# Mutating a minibinder against a phage integrase

The target is a phage integrase from Enterobacteriaceae, possibly a single domain of it: MPILDLRFSNKSLHQLPHPLTGCQEYRDIHCQNLRALVYPNRITLAFRATINNQRIYETLGQFPQLCVEDARQHVMKLLADKNRLAVQSRRFTVEQAINDLWLPDLQLYKKSPQSELSKLNLYVRPFWGKRQLRDITAGELEQYAAGLREKLRPSTVNRILAILSKICSLAVRAGWITHSPMSHVRYLKENNIRYRTLSADRNPALY

The starting design is a 74-residue minibinder: MTKEELLEKYREVGRREAERAIRQGETNAFPAKFRVMLRIMRERPELSDDEEFLARLFRAAFDAADEVFEEARQ

The two are predicted to dock like this:
């Protein structure tokens, strides 16, 4: 049975003809996820959407107890909630974040990106690229940083970690993950600790 | 050794490390790949001057380790 388009209002729904048997479905032209199912003796308001290649159907209530304005508000809230949950359930990789978020950001805001690209391509992309962002743990990051510190100068390790931190923060901003795994990593606090300088000479080549 | 020989050597290192990790009960490739990275850096410090090739070595070894874990999940 075809779905009929209608501008929903309390008046227009009251005036709809009721079929003798079965159901006639209407779609609101102002809120296309809102449907009215007109049965012989009732009108049911429902939510329909396709999100993440899955069809979703939910009954909202009966008209006129649930009015058109309230039904539209429910639909908008449901759609926003379902979309938020669908984004949170998607498994984004570090490689996707690099390509879709970090590289565009670098191009816009860095004048001399070559050094960061080199460190990304050497230390970050080969190791982390296939990892799902949501699976990264603070423990993994602390182990990674500690291992790099065995072979690399602290300033180089800090640059590599800054790349990872930026990737994660961009993913949070994009809604791909809810919290950055870098926010609770203890070694970042160690990287912010400075030796008191020049009270005694220190050798800058210690690393 | 040639670059091709180094790539194959570290593919094999990646495979062997992943196999050892599975025998020791590790359930994902991440710790094994981390140990392989550190091993390459320790054994080949001279490659720090050829970052493009070092990146190829890491990728070859990590892909080999990943393949071992993927095969084990079948």
């Amino acid at each position: 049975m075809p779905i009929l388009d209608l501008r929903f209002s309390n008046k227009s729904l009251h005036q709809l003809p009721h079929p003798l048997t079965g159901c006639q479905e209407y779609r609101d032209i102002h809120c296309q996820n809102l449907r009215a199912l007109v049965y012989p003796n009732r009108i049911t308001l429902a939510f329909r959407a396709t999100i993440n290649n899955q069809r979703i159907y939910e009954t909202l209530g009966q008209f006129p107890q649930l009015c058109v304005e309230d039904a539209r508000q429910h639909v908008m809230k449901l759609l926003a909630d379902k979309n938020r949950l669908a984004v949170q359930s998607r498994r984004f990789t570090v490689e996707q974040a690099i390509n879709d978020l970090w590289l565009p950001d670098l191009q816009l805001y860095k004048k001399s990106p070559q050094s960061e690209l080199s460190k990304l391509n050497l230390y970050v992309r080969p190791f982390w690229g296939k990892r799902q962002l949501r699976d990264i743990t603070a423990g993994e990051l602390e182990q990674y940083a500690a291992g790099l510190r065995e072979k690399l100068r602290p300033s180089t390790v800090n640059r590599i970690l800054a790349i990872l931190s930026k990737i994660c923060s961009l993913a949070v901003r994009a809604g791909w993950i809810t919290h950055s795994p870098m926010s609770h990593v203890r070694y970042l606090k160690e990287n912010n600790i400075r030796y008191r300088t020049l009270s005694a000479d220190r050798n800058p080549a210690l690393y | 050794m040639t670059k091709e020989e180094l790539l194959e050597k570290y593919r094999e290192v990646g495979r062997r490390e992943a196999e050892r990790a599975i025998r020791q009960g590790e359930t994902n490739a991440f710790p094994a790949k981390f140990r392989v990275m550190l091993r390459i850096m320790r054994e080949r410090p001279e490659l720090s001057d050829d970052e493009e090739f070092l990146a190829r070595l890491f990728r070859a070894a990590f892909d080999a380790a990943d393949e071992v874990f993927e095969e084990a999940r079948q």

The site is a mostly helical patch of the integrase. Leu122, Pro126, Phe127, Trp128 and Tyr144 offer nonpolar surface, Gly147 leaves room for a side chain to come close, and Lys130, Glu140 and Lys151 add charge.

The starting binder meets this patch with two helices. Its helix 2 lays Phe30, Phe34, Met37, Leu38 and Met41 along a strip running from the target's Phe127 to Leu152. Its helix 4 covers the target's Leu122 and Pro126 with residues including Phe58 and Phe62, and pairs Asp63 and Asp66 with the target's Lys130.

All structures and outcomes here are computed by a prediction model, with nothing measured at the bench. Each round mutates the reference, meaning the best design so far, and is compared with it.

## Round 1: R42K

R42K leaves predicted binding essentially unchanged. The binder's Arg42, on helix 2, only grazes the target's Lys151, and lysine does the same with the same charge. The starting design remains the reference.

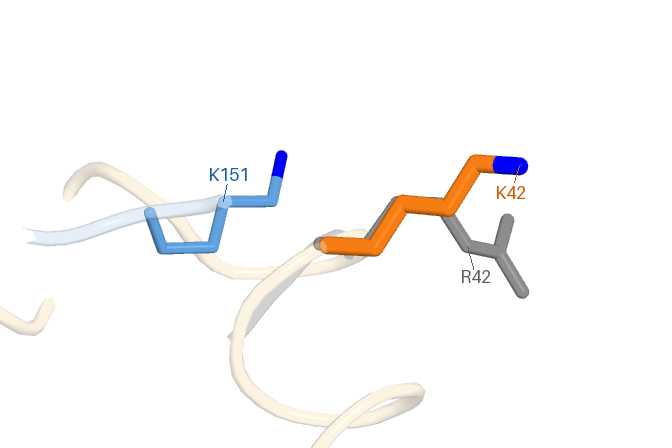
R42K beside the target's Lys151, with the old side chain in gray, the new one in orange and the target in blue. The close-ups each come from a single predicted structure, whose polar contacts are dashed; the text goes by what most predictions agree on, which may be fewer bonds.

## Round 2: F30N

With F30N, the design is predicted to bind more weakly. The binder's Phe30 rests against the target's Phe127, Trp128 and Glu140, whereas asparagine only brushes Phe127, Trp128 and Arg131. Other helix 2 contacts slip too. A small polar amide is probably a poor substitute for a ring on this aromatic surface, and Phe30 stays.

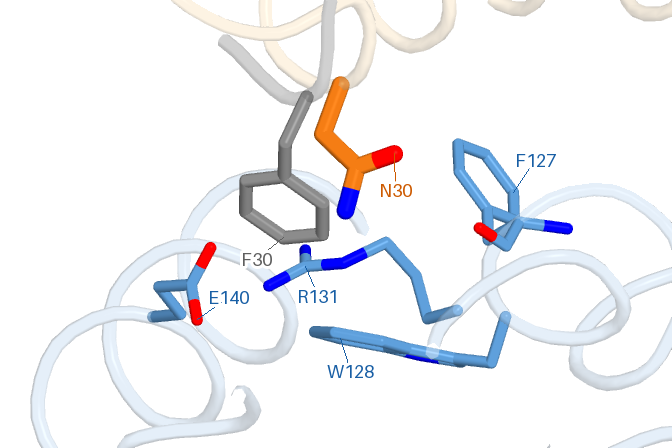
F30N with the target's Phe127, Trp128, Arg131 and Glu140.

## Round 3: F30S, M41L and R59Q

Together, F30S, M41L and R59Q sharply reduce predicted binding. The binder can no longer be placed reliably, so only the old contacts offer clues. Its Met41 lies against the target's Lys151 and Leu152, while its Arg59 hardly reaches the target. Losing the Phe30 ring is a plausible cause given round 2, but the effects cannot be separated. None is kept.

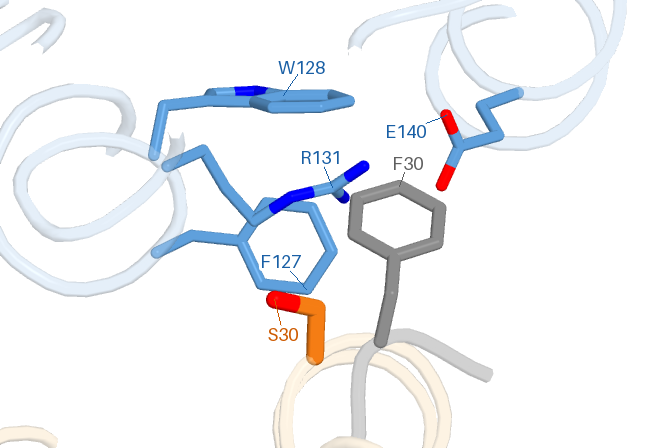
F30S with the target's Phe127, Trp128, Arg131 and Glu140.

## Round 4: L38V

The L38V variant is predicted to bind more tightly. On helix 2, Leu38 sits over the target's Gly147, while the shorter valine meets Lys151 as the binder shifts. The binder's Phe30 gains the target's Tyr144, its Lys33 gains Phe127 and its Phe34 gains Leu148, though some other contacts go. The smaller side chain may let the helix settle more comfortably. This becomes the reference.

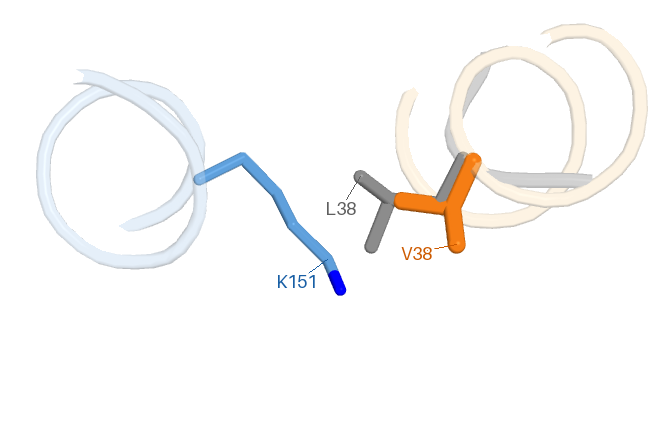
L38V near the target's Lys151, with the old binder laid onto the new pose.

## Round 5: G14A, F34Y and R42K

Predicted binding is improved by G14A, F34Y and R42K, and all three carry forward. The binder shifts again. Its Tyr34 keeps the target's Tyr144 and Gly147 but trades Phe127 and Leu148 for Gln143, a polar neighbor that may suit the hydroxyl. The binder's Met37 now reaches Tyr144 and Leu148.

Position 14 has no lasting target contact either way, though alanine could steady helix 1. The new Lys42 only skims the target's Lys151. R42K alone was neutral in the starting design, but no single mutation can take the credit here.

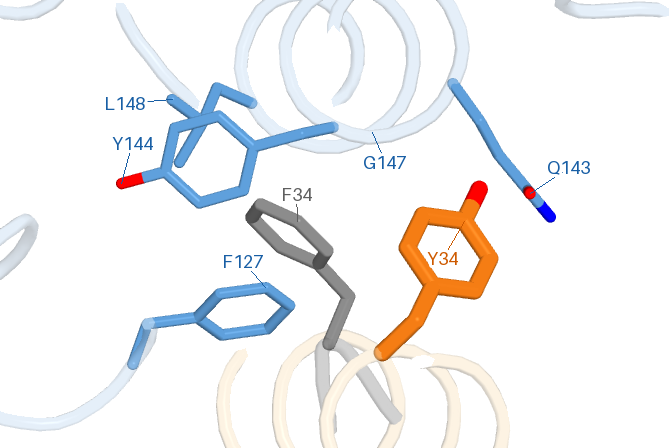
F34Y with the target's Phe127, Gln143, Tyr144, Gly147 and Leu148.

## Round 6: F58V

F58V greatly reduces predicted binding. The binder's Phe58, on helix 4, presses against the target's Leu122 and Tyr123, and with valine no trustworthy complex emerges. Valine is hydrophobic too, but probably too short to fill the ring's space. The reference stands.

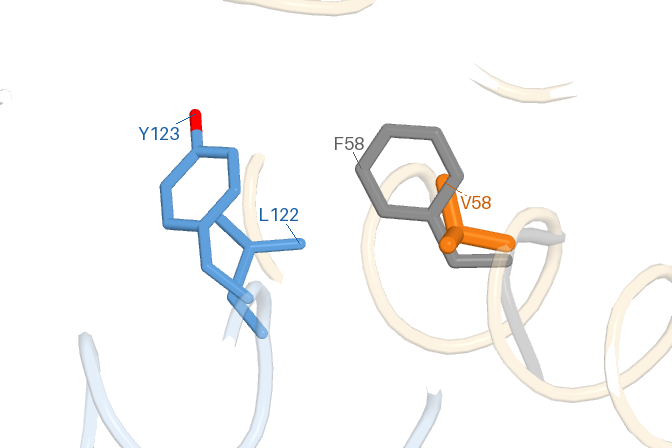
F58V with the target's Leu122 and Tyr123, the variant laid onto the earlier design's pose.

## Round 7: F30D, K33A and M41A

The design carrying F30D, K33A and M41A is predicted to bind far more weakly and is dropped. Its placement is uncertain, but what it gives up is clear. A charge replaces the ring facing the target's Phe127, Trp128 and acidic Glu140. The alanines remove the binder's Lys33, which hydrogen-bonds to the Phe127 backbone, and its Met41, which leans on the target's Lys151 and Leu152. Any of these losses could contribute.

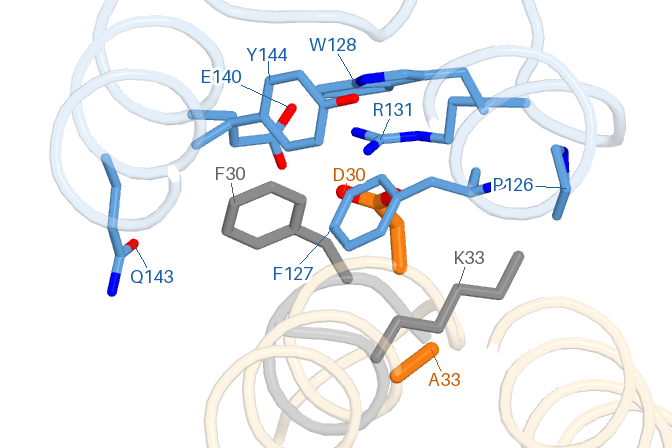
F30D and K33A laid onto the earlier design's pose, with the target's Pro126, Phe127, Trp128, Arg131, Glu140, Gln143 and Tyr144.

## Round 8: K42Q, F58Y and E70Q

Predicted binding is much reduced with K42Q, F58Y and E70Q. The binder docks differently, with Tyr58 away from the target's Leu122 and Tyr123 and faintly touching Ala80. The salt bridge from the binder's Glu70 to the target's Lys130 disappears, and neither glutamine holds a contact. A hydroxyl may fit poorly at position 58, but the lost charges could matter too. All three are discarded.

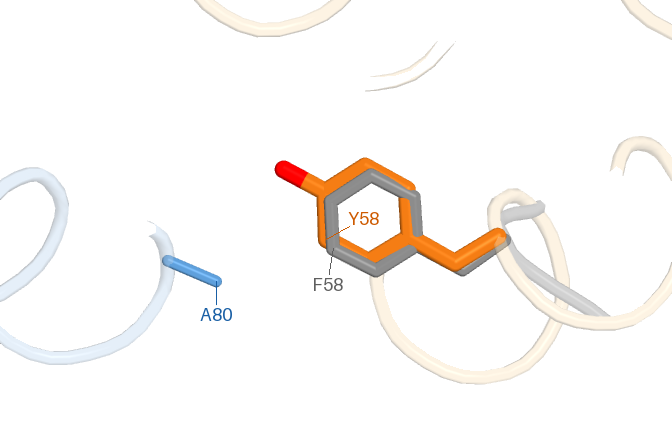
F58Y near the target's Ala80, with the old binder laid onto the new pose.

## Round 9: N28S

N28S strongly reduces predicted binding and is not kept. The binder's Asn28 lies in a loop and makes only glancing contact with the target's Arg131 and Glu140, yet the serine variant has no dependable placement. Such light contacts do not explain the loss. Perhaps asparagine helps shape the loop leading into helix 2.

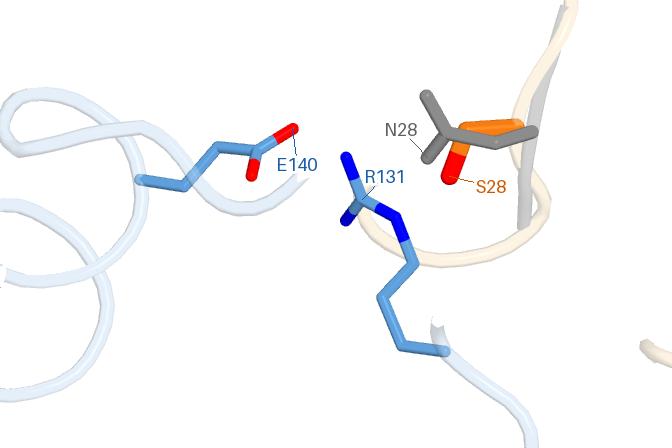
N28S laid onto the earlier design's pose, with the target's Arg131 and Glu140.

## Round 10: D66Y

With D66Y, the binder is predicted to bind far more weakly. Both aspartate and tyrosine at this helix 4 position lie against the target's Lys130. That lysine, however, switches its salt bridge from the binder's Glu70 to Asp63, and the binder's Phe30 loses the target's Gln143. Removing negative charge beside a lysine may hurt, although these modest changes hardly account for so large a drop. Asp66 stays.

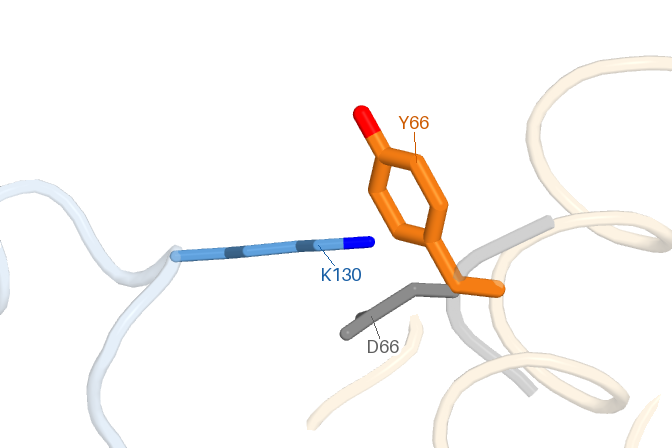
D66Y beside the target's Lys130.

## Round 11: M41F

M41F improves predicted binding and joins the reference. The binder's Met41 touches the target's Lys151 and Leu152, while phenylalanine spreads across Leu148, Glu150 and Lys151. A broad, rigid ring probably does a better job of covering Leu148 and the carbon-rich stems of the charged side chains.

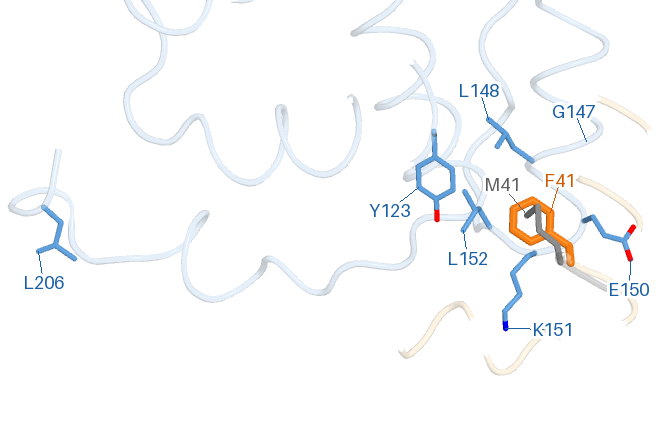
M41F with the target's Tyr123, Gly147, Leu148, Glu150, Lys151, Leu152 and Leu206.

## Round 12: F58I

The F58I variant is predicted to bind much more weakly. As with valine, removing the binder's ring from the target's Leu122 and Tyr123 leaves no convincing arrangement of the complex. Isoleucine's extra carbon offers no rescue, suggesting that this spot needs phenylalanine's reach and flat shape. Phe58 is retained.

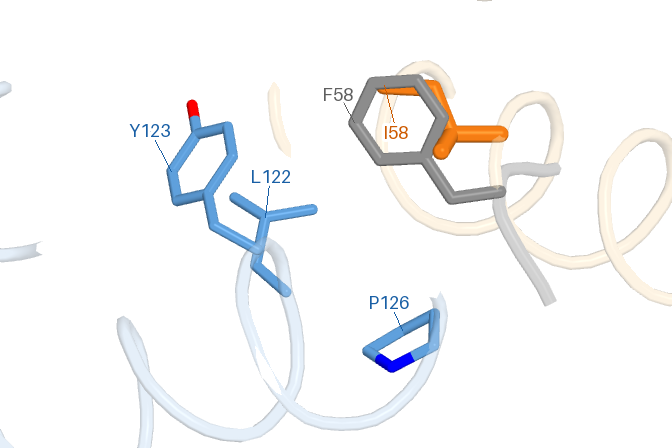
F58I laid onto the earlier design's pose, with the target's Leu122, Tyr123 and Pro126.

## Round 13: F62Y

Predicted binding is about the same after F62Y. Either ring on helix 4 sits against the target's Pro126 and Phe127, so the hydroxyl seems to be tolerated without adding anything. The binder's Ser48 loses touch with the target's Lys151 at no evident cost. The reference keeps Phe62.

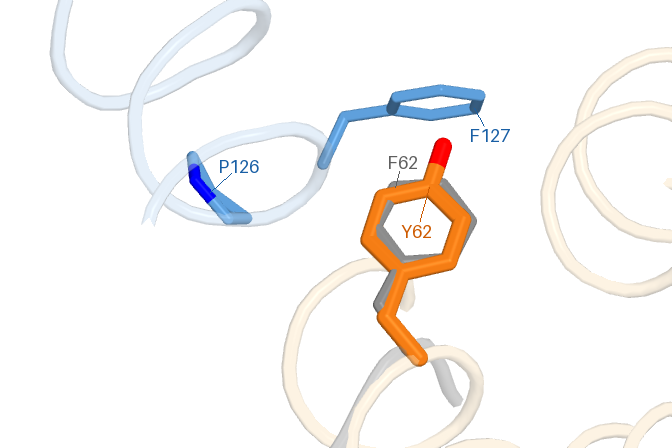
F62Y with the target's Pro126 and Phe127.

## Round 14: Y34N, F41L and A65V

Combining Y34N, F41L and A65V reduces predicted binding. Where the binder's Tyr34 covers the target's Gln143 and Gly147, asparagine touches Phe127 and hydrogen-bonds to the Gln143 backbone. Leucine at 41 keeps the target's Lys151 but loses Leu148 and Glu150, and position 65 stays out of contact.

New salt bridges form elsewhere, while the binder's Lys33 loses its hydrogen bond. The polar gains may not repay the lost ring packing, though no one mutation can be blamed. The reference is unchanged.

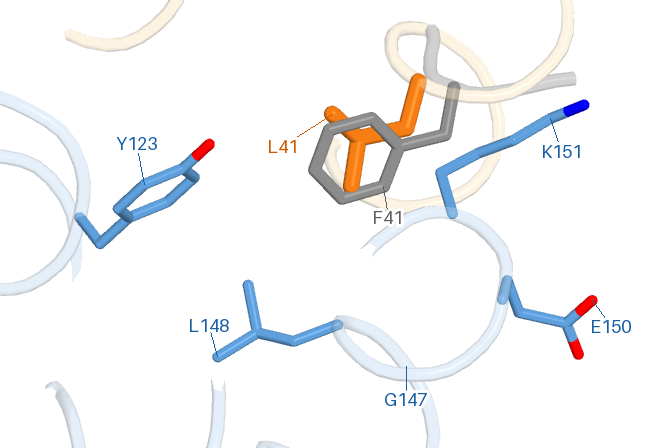
F41L with the target's Tyr123, Gly147, Leu148, Glu150 and Lys151.

## Round 15: R59E

R59E makes no appreciable difference to predicted binding. Arginine and glutamate on helix 4 both merely brush the target's Pro126, which is probably why even a charge reversal matters so little. The mutation is not carried forward.

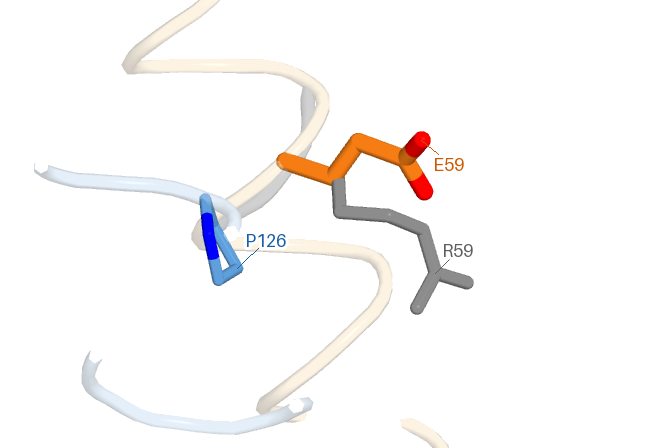
R59E beside the target's Pro126.

## The resulting design

The best design is the reference from round 11, carrying G14A, F34Y, L38V, M41F and R42K. It is predicted to bind far more tightly than the start, and its interface is modelled with confidence.

Its sequence is: MTKEELLEKYREVARREAERAIRQGETNAFPAKYRVMVRIFKERPELSDDEEFLARLFRAAFDAADEVFEEARQ

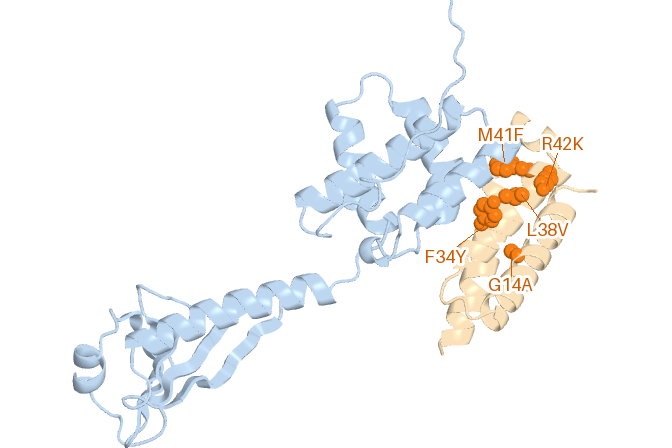
The whole final complex, with the target in pale blue, the binder in pale orange and side chains that differ from the start as orange spheres.

## What this target wants from a binder

The predictions favor two helices anchored by aromatic rings. The clearest cases are the binder's Phe30, against the target's Phe127 and Trp128, and its Phe58, against Leu122 and Tyr123. Binder position 41 prefers phenylalanine to methionine, position 38 prefers valine to leucine, and position 62 accepts phenylalanine or tyrosine. The binder's Tyr34 and Met37 complete the packing around the target's Gly147, though neither is tested alone.

Around this core, the favored design keeps Lys33 bonded to the target's Phe127 backbone, and acidic Asp66 and Glu70 beside the target's Lys130. Binder positions 42 and 59 tolerate the single swaps tried.

The predictions argue against small polar residues at binder position 30, branched aliphatic ones at 58 and tyrosine at 66. They also favor keeping the binder's loop residue Asn28, a reminder that a side chain with little target contact is not always free to change.